# Shaping a nanobody against an MBL fold metallo-hydrolase

Target, an MBL fold metallo-hydrolase from Thermoproteota (possibly a single domain of it): MPKYFLRFVLGVLDTNTYLVYDSDSLDAVVIDVGGDPSEVLDWVRRLDLRVHAVLATHGHFDHVLGAGAVRRALGVPLYMHRDDVQVAEETLSWYSRAFGGDVGKLEVDYALAGDCTLRFGSLELHVIHTTGHTPGSVSIYVPDLQALFSGDTLFAGTVGRTDLPGGSERALAESIRKIFRTLPLDTYVHPGHGPSTTLRRELRANPFVEDALAEGAGAQDLEKP

Starting binder, a nanobody of 120 residues: EVQLVESGGGLVQAGGSLRLSCAASGFTISNSRAYWYRQAPGKEREWVAAIFSDGSKLYADSVKGRFTISRDNSKNTVYLQMNSLKPEDTAVYYCNVHVNVLFYGKKAYWGQGTQVTVSS

Backbone model:
Amino acid sequence: MPKYFLRFVLGVLDTNTYLVYDSDSLDAVVIDVGGDPSEVLDWVRRLDLRVHAVLATHGHFDHVLGAGAVRRALGVPLYMHRDDVQVAEETLSWYSRAFGGDVGKLEVDYALAGDCTLRFGSLELHVIHTTGHTPGSVSIYVPDLQALFSGDTLFAGTVGRTDLPGGSERALAESIRKIFRTLPLDTYVHPGHGPSTTLRRELRANPFVEDALAEGAGAQDLEKP
Amino acid sequence: EVQLVESGGGLVQAGGSLRLSCAASGFTISNSRAYWYRQAPGKEREWVAAIFSDGSKLYADSVKGRFTISRDNSKNTVYLQMNSLKPEDTAVYYCNVHVNVLFYGKKAYWGQGTQVTVSS
Repeated sequence: MPKYFLRFVLGVLDTNTYLVYDSDSLDAVVIDVGGDPSEVLDWVRRLDLRVHAVLATHGHFDHVLGAGAVRRALGVPLYMHRDDVQVAEETLSWYSRAFGGDVGKLEVDYALAGDCTLRFGSLELHVIHTTGHTPGSVSIYVPDLQALFSGDTLFAGTVGRTDLPGGSERALAESIRKIFRTLPLDTYVHPGHGPSTTLRRELRANPFVEDALAEGAGAQDLEKP
Repeated sequence: EVQLVESGGGLVQAGGSLRLSCAASGFTISNSRAYWYRQAPGKEREWVAAIFSDGSKLYADSVKGRFTISRDNSKNTVYLQMNSLKPEDTAVYYCNVHVNVLFYGKKAYWGQGTQVTVSS
């Protein structure tokens, strides 16, 4: 059964928003609504999609700015890892002050606790807790697409920054190792920003992946300062 | 302009010591993650040591107890102290530093490398 996605570049930081759907059953989800969702909602109507959920890979404002609007317009629940609910509150507040205006409260209907499988009709989503960029960062694997929606954990040629509140370099490196340990190398990677890639390409050419994998062999021999 | 410049390589007898330096310009290495790698002729590049943003350190098994990585923020420099050198330590040594950039990502900077030759 064919599964597809559409990518929309939305918001002030050019966030990749994904509409993932089954063309036969019309089941769909929306991942990381980075701004005004008007075009996403137009495609939902044009394709007659049955959207089950909005998911955020993490709580930074640029991945949730339009999540509330989609939630209200379609009457669907919002999913986010519980450790990022406060991140969403804090960064949305920062966005409101910085750009002037009130983006409203973000209501999270399901606060995820860890690795899990979510089923939305014909869509099967494997949620992987990939902390490091934020405490509640997740990457969403869709087996039928052989695709990882990595948020801001893994990008083409780089990885998420770890110096913002709640970030952790060690956790990010372990999350990179977790991704490569558990998923096939021919997995497509659709990140929160920038172009798509594969795990095989990133293994070969991403210096941050190289570093994370190399240091994993000796991680238990860590010398404290 | 961002640069990393390695120095301190050279020819040394087995059992000797060298100290490699990696001086950064165009950015601040304080709280940066940094690495030393090496590449011997005809071999793949291998990781040697890492120093994390919190100052903790990690070493490859082949160099544990002999090599020490450190960072001096006042000199914007990363070091590799190499003691009890062996002929198999002969390689070009490279410094690598990770810098947070943009709102979401990182960039890696590499030096040009410095040759270490350990004679038996």

Residues are numbered sequentially along each chain, without an antibody numbering scheme. The site on the target had a helical part, including Glu169, Arg170, Phe208, Asp211 and Glu215, and a loop part, including Phe155, Thr158 through Asp163, and His193. The binder's CDR1, CDR2 and framework faced the helices and the target's C-terminal tail, while CDR3 reached from the helices across the loops.

All structures and outcomes here were computed rather than measured, with the effect of each replacement inferred from how a structure prediction rated the interface. Each design was made from, and compared with, the best one so far, called the working design.

## The helical face and the tip of CDR3

The first design changed binder Phe52 to Tyr and His98 to Gln. Phe52, in CDR2, had rested against target Arg170, Glu215 and Leu222. His98, in CDR3, had touched target Phe208 and Asp211 and hydrogen-bonded to the latter. For this variant, predicted binding to the target improved.

Tyr52 gave up Leu222 but added a hydrogen bond to Glu215, while Gln98 kept the Phe208 contact and the bond to Asp211. Adding a hydroxyl to a ring already beside a carboxylate was a plausible source of the gain, although this design alone could not separate the replacements. Both entered the working design.

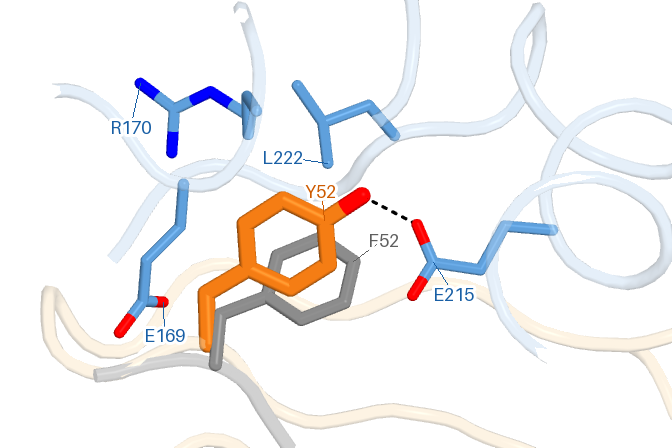
Binder Phe52 to Tyr, with the old side chain in gray, the new one in orange, and target Glu169, Arg170, Glu215 and Leu222 in blue. The close-ups each come from a single predicted structure, whose polar contacts are dashed; the text goes by what most predictions agree on, which may be fewer bonds.

Next, binder Leu102 was changed to Gly. This CDR3 residue had engaged target Arg161 through a backbone hydrogen bond. With glycine introduced, the computed verdict for binding was improvement. The bond survived, as it needed no side chain. The contacts did not explain the gain, though glycine may have let the loop turn with less strain. Gly102 was carried forward.

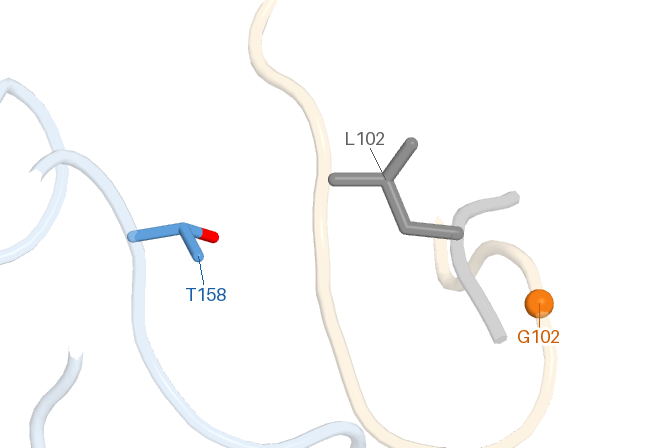
Binder Leu102 to Gly, shown with target Thr158.

Binder Tyr52, which lay against target Arg170 and hydrogen-bonded to Glu215, was then changed to Arg. In the computational screen, this replacement was predicted to weaken binding. Arg52 formed a salt bridge with Glu215, and binder Arg33 and Lys106 gained bridges to target Glu169. However, the new positive charge sat close to Arg170, binder Tyr35 lost its hold on Glu215, and binder Ser56 left target Leu222. Repulsion and disturbed neighbors probably outweighed the new bridges, and Tyr52 stayed.

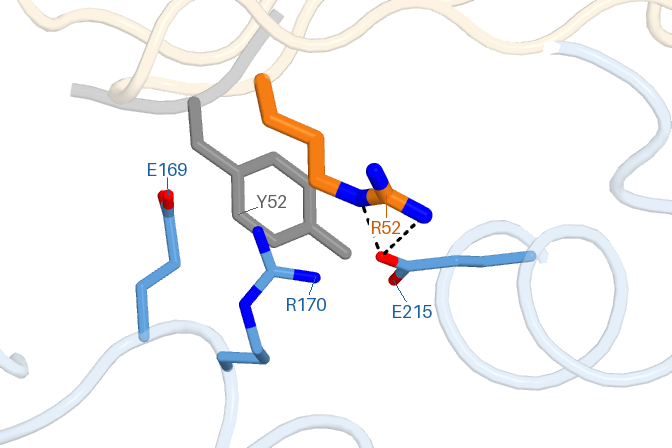
Binder Tyr52 to Arg, beside target Glu169, Arg170 and Glu215.

## CDR3 and its partners in CDR2

Another design changed binder Tyr104 to Arg. The tyrosine had lain against target Phe155 and His193, with its backbone hydrogen-bonded to that of Arg161. The sequence containing Arg104 was predicted to bind more loosely. Arginine kept all these contacts and even added a hydrogen bond to His193, so lost contacts were not the explanation. A rigid aromatic ring may simply have suited these ring-bearing neighbors better than a flexible, charged chain. Tyr104 was retained.

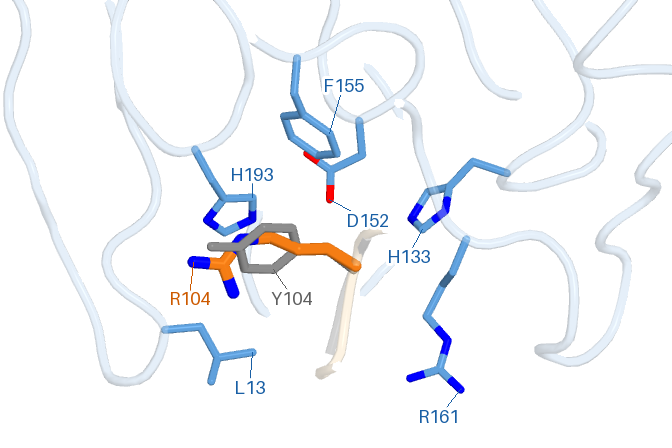
Binder Tyr104 to Arg, with target residues including Phe155, Arg161 and His193.

One position along, binder Gly105 was changed to Pro. The glycine had only grazed target Phe155 and Val159 through Arg161. According to the structural model, the replacement decreased binding. Proline brushed the same residues and Thr158 without settling against any. Its ring restricts the backbone and removes an amide hydrogen, which may have strained the loop for little return. The working design kept glycine.

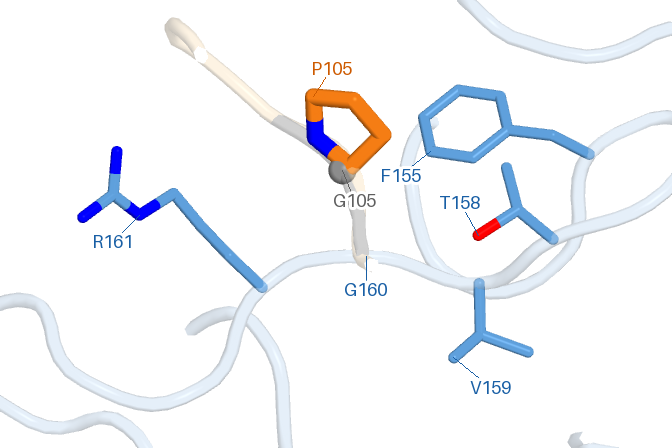
Binder Gly105 to Pro, beside target Phe155 and Thr158 through Arg161.

Binder Gln98, which touched target Phe208 and hydrogen-bonded to Asp211, was then changed back to His. The modelled interaction with the target was essentially unaffected. Histidine made both contacts and also leaned on Asp211, so either polar side chain seemed adequate. This pointed to Tyr52 as the likelier source of the first design's gain. Gln98 remained in place.

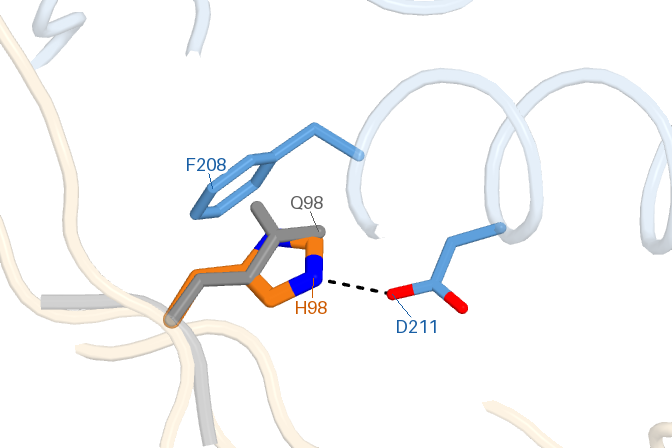
Binder Gln98 to His, beside target Phe208 and Asp211.

The next design combined binder Lys57 to Glu with Gly105 to Asn. Lys57, in CDR2, had shared a backbone-to-backbone hydrogen bond with Glu223 in the target's tail, while Gly105 had skimmed the loops. For this variant, predicted binding persisted about unchanged.

Asn105 settled against target Phe155 and Thr158, but Glu57 found no steady partner. Binder Ser56, Tyr59 and Lys64 also lost contacts with the tail. A gain in one place may have offset a loss in the other, or neither may have mattered much. Neither replacement was kept.

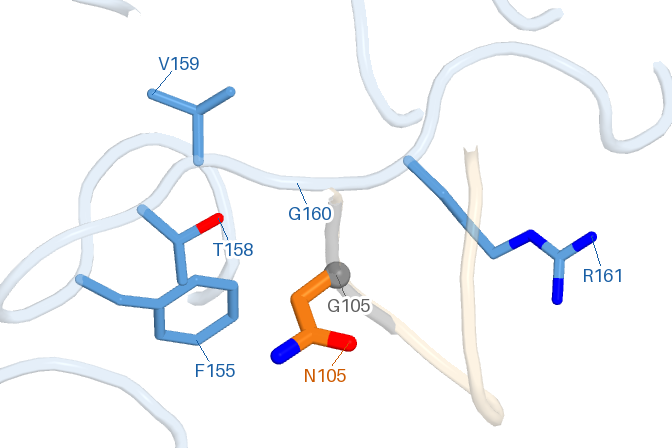
Binder Gly105 to Asn, beside target Phe155 and Thr158 through Arg161.

Binder Tyr52 to Gln was then paired with Lys106 to Trp. Tyr52 had engaged target Arg170 and Glu215. Lys106 had stretched along target Val159 through Thr162 and Phe208, with backbone hydrogen bonds to Thr158 and Val159 and a further bond to Thr162. With the pair introduced, the computed verdict was severe impairment.

The binder could not be placed reliably, so no new contacts could be read. A bulky indole may not have fitted where the slender lysine lay, and losing the ring at position 52 may also have hurt, but the effects could not be separated. Both replacements were dropped.

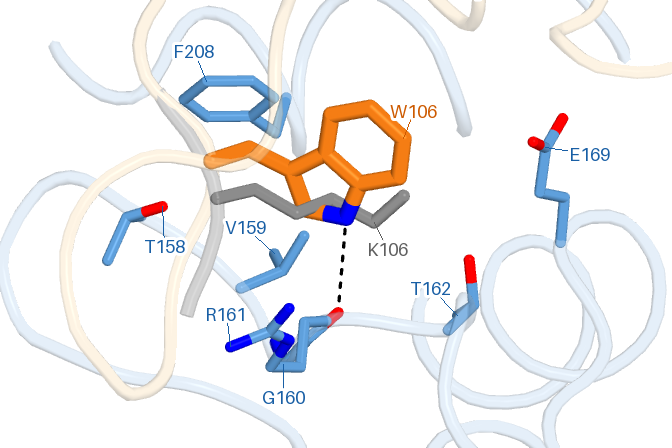
Binder Lys106 to Trp, with target Thr158 through Thr162, Glu169 and Phe208.

Another pairing changed binder Gln98 to His and Gly105 to Phe. Gln98 had met target Phe208 and Asp211, and Gly105 had lightly touched the loops around Phe155. In the screen, this pair was predicted to weaken binding. His98 behaved as before, and Phe105 pressed on target Phe155 and Thr158. Elsewhere, binder Arg33 gained a salt bridge to target Glu169, while binder Tyr52 lost target Arg170. Because His98 alone had been neutral, Phe105 was the likelier cause, perhaps through its bulk shifting the loop. The pair was set aside.

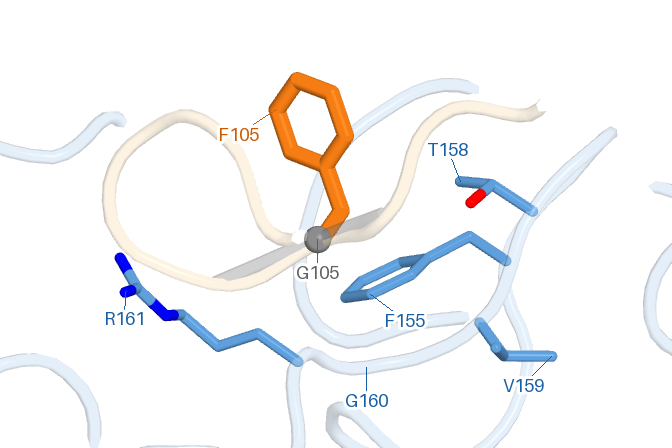
Binder Gly105 to Phe, beside target Phe155 and Thr158 through Arg161.

## Around target Glu169 and Asp211

Within CDR2, binder Ser53 was changed to Arg and Gly55 to Ala. Ser53 had hydrogen-bonded to target Glu169 through both backbone and side chain, and Gly55 had just reached target Glu223 and Pro225. The sequence containing both replacements was predicted to bind more loosely. Arg53 traded the hydrogen bonds for packing and a salt bridge with Glu169, and Ala55 rested on Pro225. Serine's compact bonds may have been worth more than a flexible ion pair, though losing glycine could also have contributed. Neither was adopted.

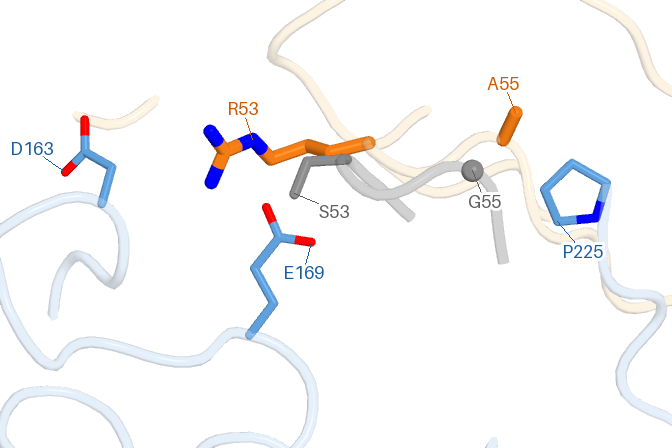
Binder Ser53 to Arg and Gly55 to Ala, with target Asp163, Glu169 and Pro225.

Binder Gln98, the partner of target Phe208 and Asp211, was next changed to Tyr. According to the model, this decreased binding. Tyr98 kept both partners and added a hydrogen bond to the backbone of target Pro207, but binder Trp47 in the framework lost contact with target Ala214. Being larger than glutamine or histidine, tyrosine may have nudged the binder away from the helix. Gln98 stayed.

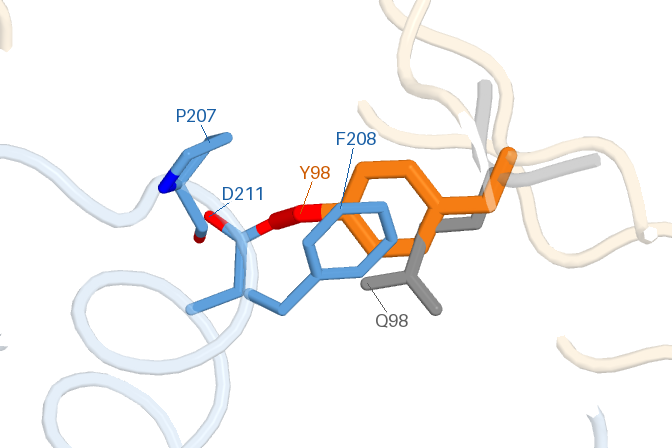
Binder Gln98 to Tyr, beside target Pro207, Phe208 and Asp211.

In CDR1, binder Asn31, which had made only glancing contact with target Glu169, was changed to Asp. The predicted interaction was about the same. Asp31 had no lasting contact with the target, as might be expected at the rim of an interface, and it was not carried forward.

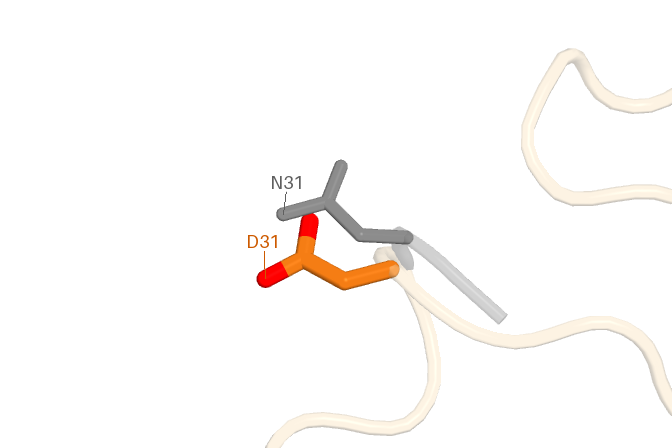
Binder Asn31 to Asp, with no target residue near enough to be drawn.

## The Phe155 patch and the acidic helices

Binder Tyr104, set against target Phe155 and His193 and backbone-bonded to Arg161, was changed to Trp. For this variant, predicted binding remained roughly unchanged. Trp104 reproduced those contacts, and binder Arg33 gained a salt bridge to target Glu169. Taken with the arginine result, this suggested that the patch preferred an aromatic side chain but tolerated different ring sizes. The working design kept tyrosine.

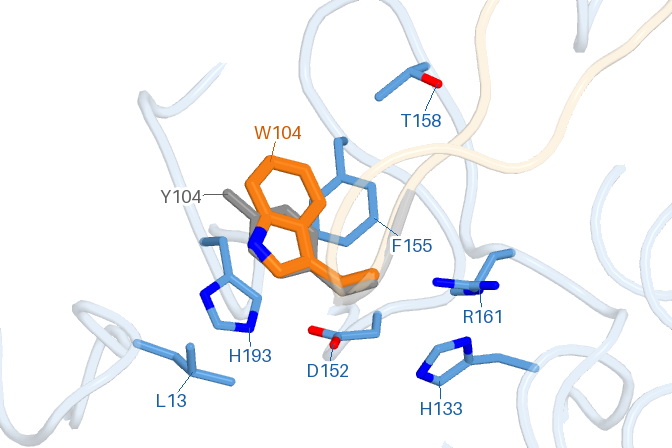
Binder Tyr104 to Trp, with target residues including Phe155, Arg161 and His193.

Binder Arg33, in CDR1, was then changed to Ala. The arginine had lain against target Glu169, hydrogen-bonded to its backbone, and formed a salt bridge with Glu215. With alanine introduced, the computed verdict was a large improvement.

Ala33 made only a backbone hydrogen bond to Glu169, so its contacts did not account for the gain. Burying a long, charged side chain costs both hydration and freedom of movement, and near target Arg170 that cost may have exceeded what the salt bridge returned. Ala33 joined the working design.

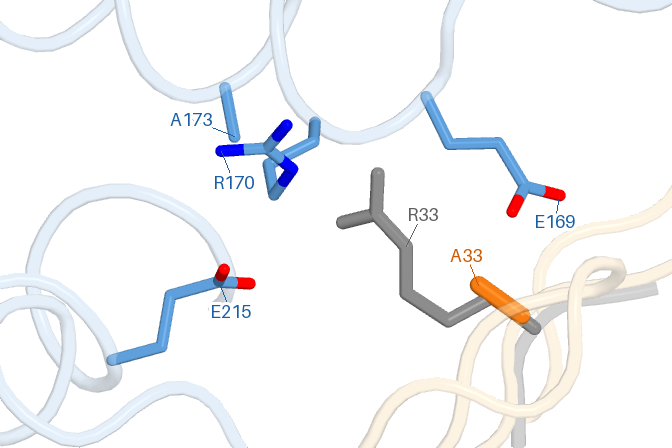
Binder Arg33 to Ala, with target Glu169, Arg170, Ala173 and Glu215.

Back in CDR3, binder Phe103 to Tyr was combined with Tyr104 to Ile. Phe103 had touched target Leu13, while Tyr104 had engaged target Phe155, His193 and Arg161. In the screen, the pair was predicted to weaken binding greatly.

Tyr103 kept Leu13 and reached His193, but Ile104 held only Phe155 and lost the backbone bond to Arg161. Farther away, binder Tyr37 and Tyr52 lost packing against target Glu210 and Glu215, respectively. This fitted a need for an aromatic residue at position 104, although Tyr103 could have shared the blame. Both were discarded.

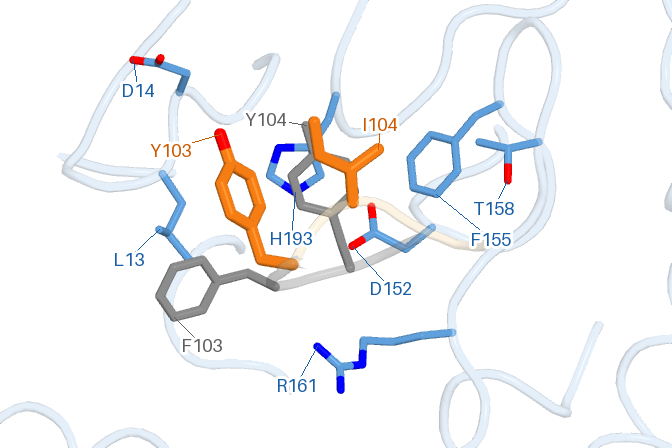
Binder Phe103 to Tyr and Tyr104 to Ile, with target residues including Leu13, Phe155, Arg161 and His193.

At the base of CDR3, binder Asn96, which had scarcely reached target Asp211, was changed to Leu. The modelled interaction was largely unaffected. Leu96 rested against Asp211, while binder Ala33 lost its backbone bond to target Glu169. A hydrocarbon side chain probably had little to offer a carboxylate, and Asn96 stayed.

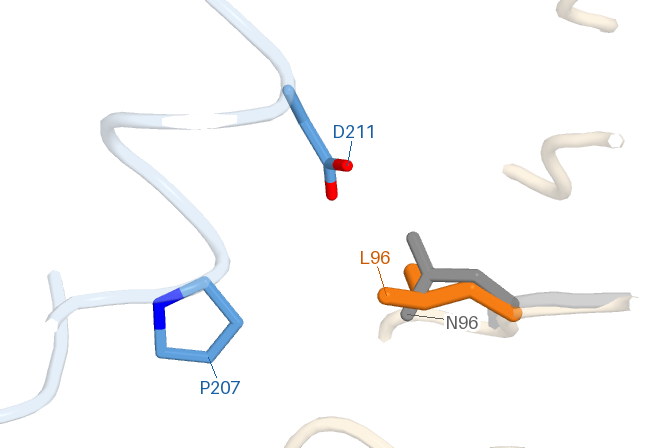
Binder Asn96 to Leu, beside target Pro207 and Asp211.

## The whole interface

The best design overall carried Arg33 to Ala, Phe52 to Tyr, His98 to Gln and Leu102 to Gly. It was predicted to bind far better than the starting nanobody, and its interface was modelled with confidence.

Its sequence was: EVQLVESGGGLVQAGGSLRLSCAASGFTISNSAAYWYRQAPGKEREWVAAIYSDGSKLYADSVKGRFTISRDNSKNTVYLQMNSLKPEDTAVYYCNVQVNVGFYGKKAYWGQGTQVTVSS

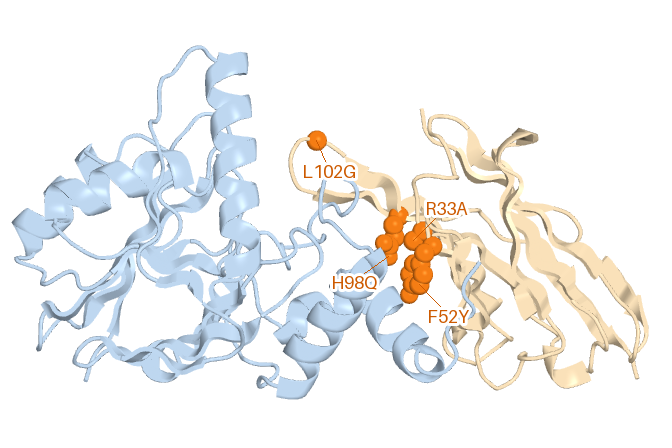
The final complex, with the target in pale blue, the binder in pale orange, and side chains that differ from the start as orange spheres.

Against the target's helices, the predictions favored a small side chain at binder position 33, a tyrosine at 52 that could bond to target Glu215, and a medium-sized polar residue, Gln or His, at 98 facing target Asp211. Binder Ser53 kept its bonds to target Glu169, and binder Tyr35, Tyr37, Arg45, Trp47 and Leu58 supplied further contacts, though these five were never varied.

Against the target's loops, the predictions favored glycine at binder position 102 and an aromatic residue, Tyr or Trp, at 104. Glycine suited position 105, where asparagine appeared tolerable within a pair. Binder Lys106 looked worth preserving for its close fit along the target's loop, although it was never replaced alone.

The predictions argued against arginine at binder positions 33, 52 and 104, and possibly 53, against tyrosine at 98, and against proline or probably a bulky ring at 105. Despite the acidic residues on this target's helices, they favored well-fitting neutral side chains and intact backbone hydrogen bonds over added positive charge.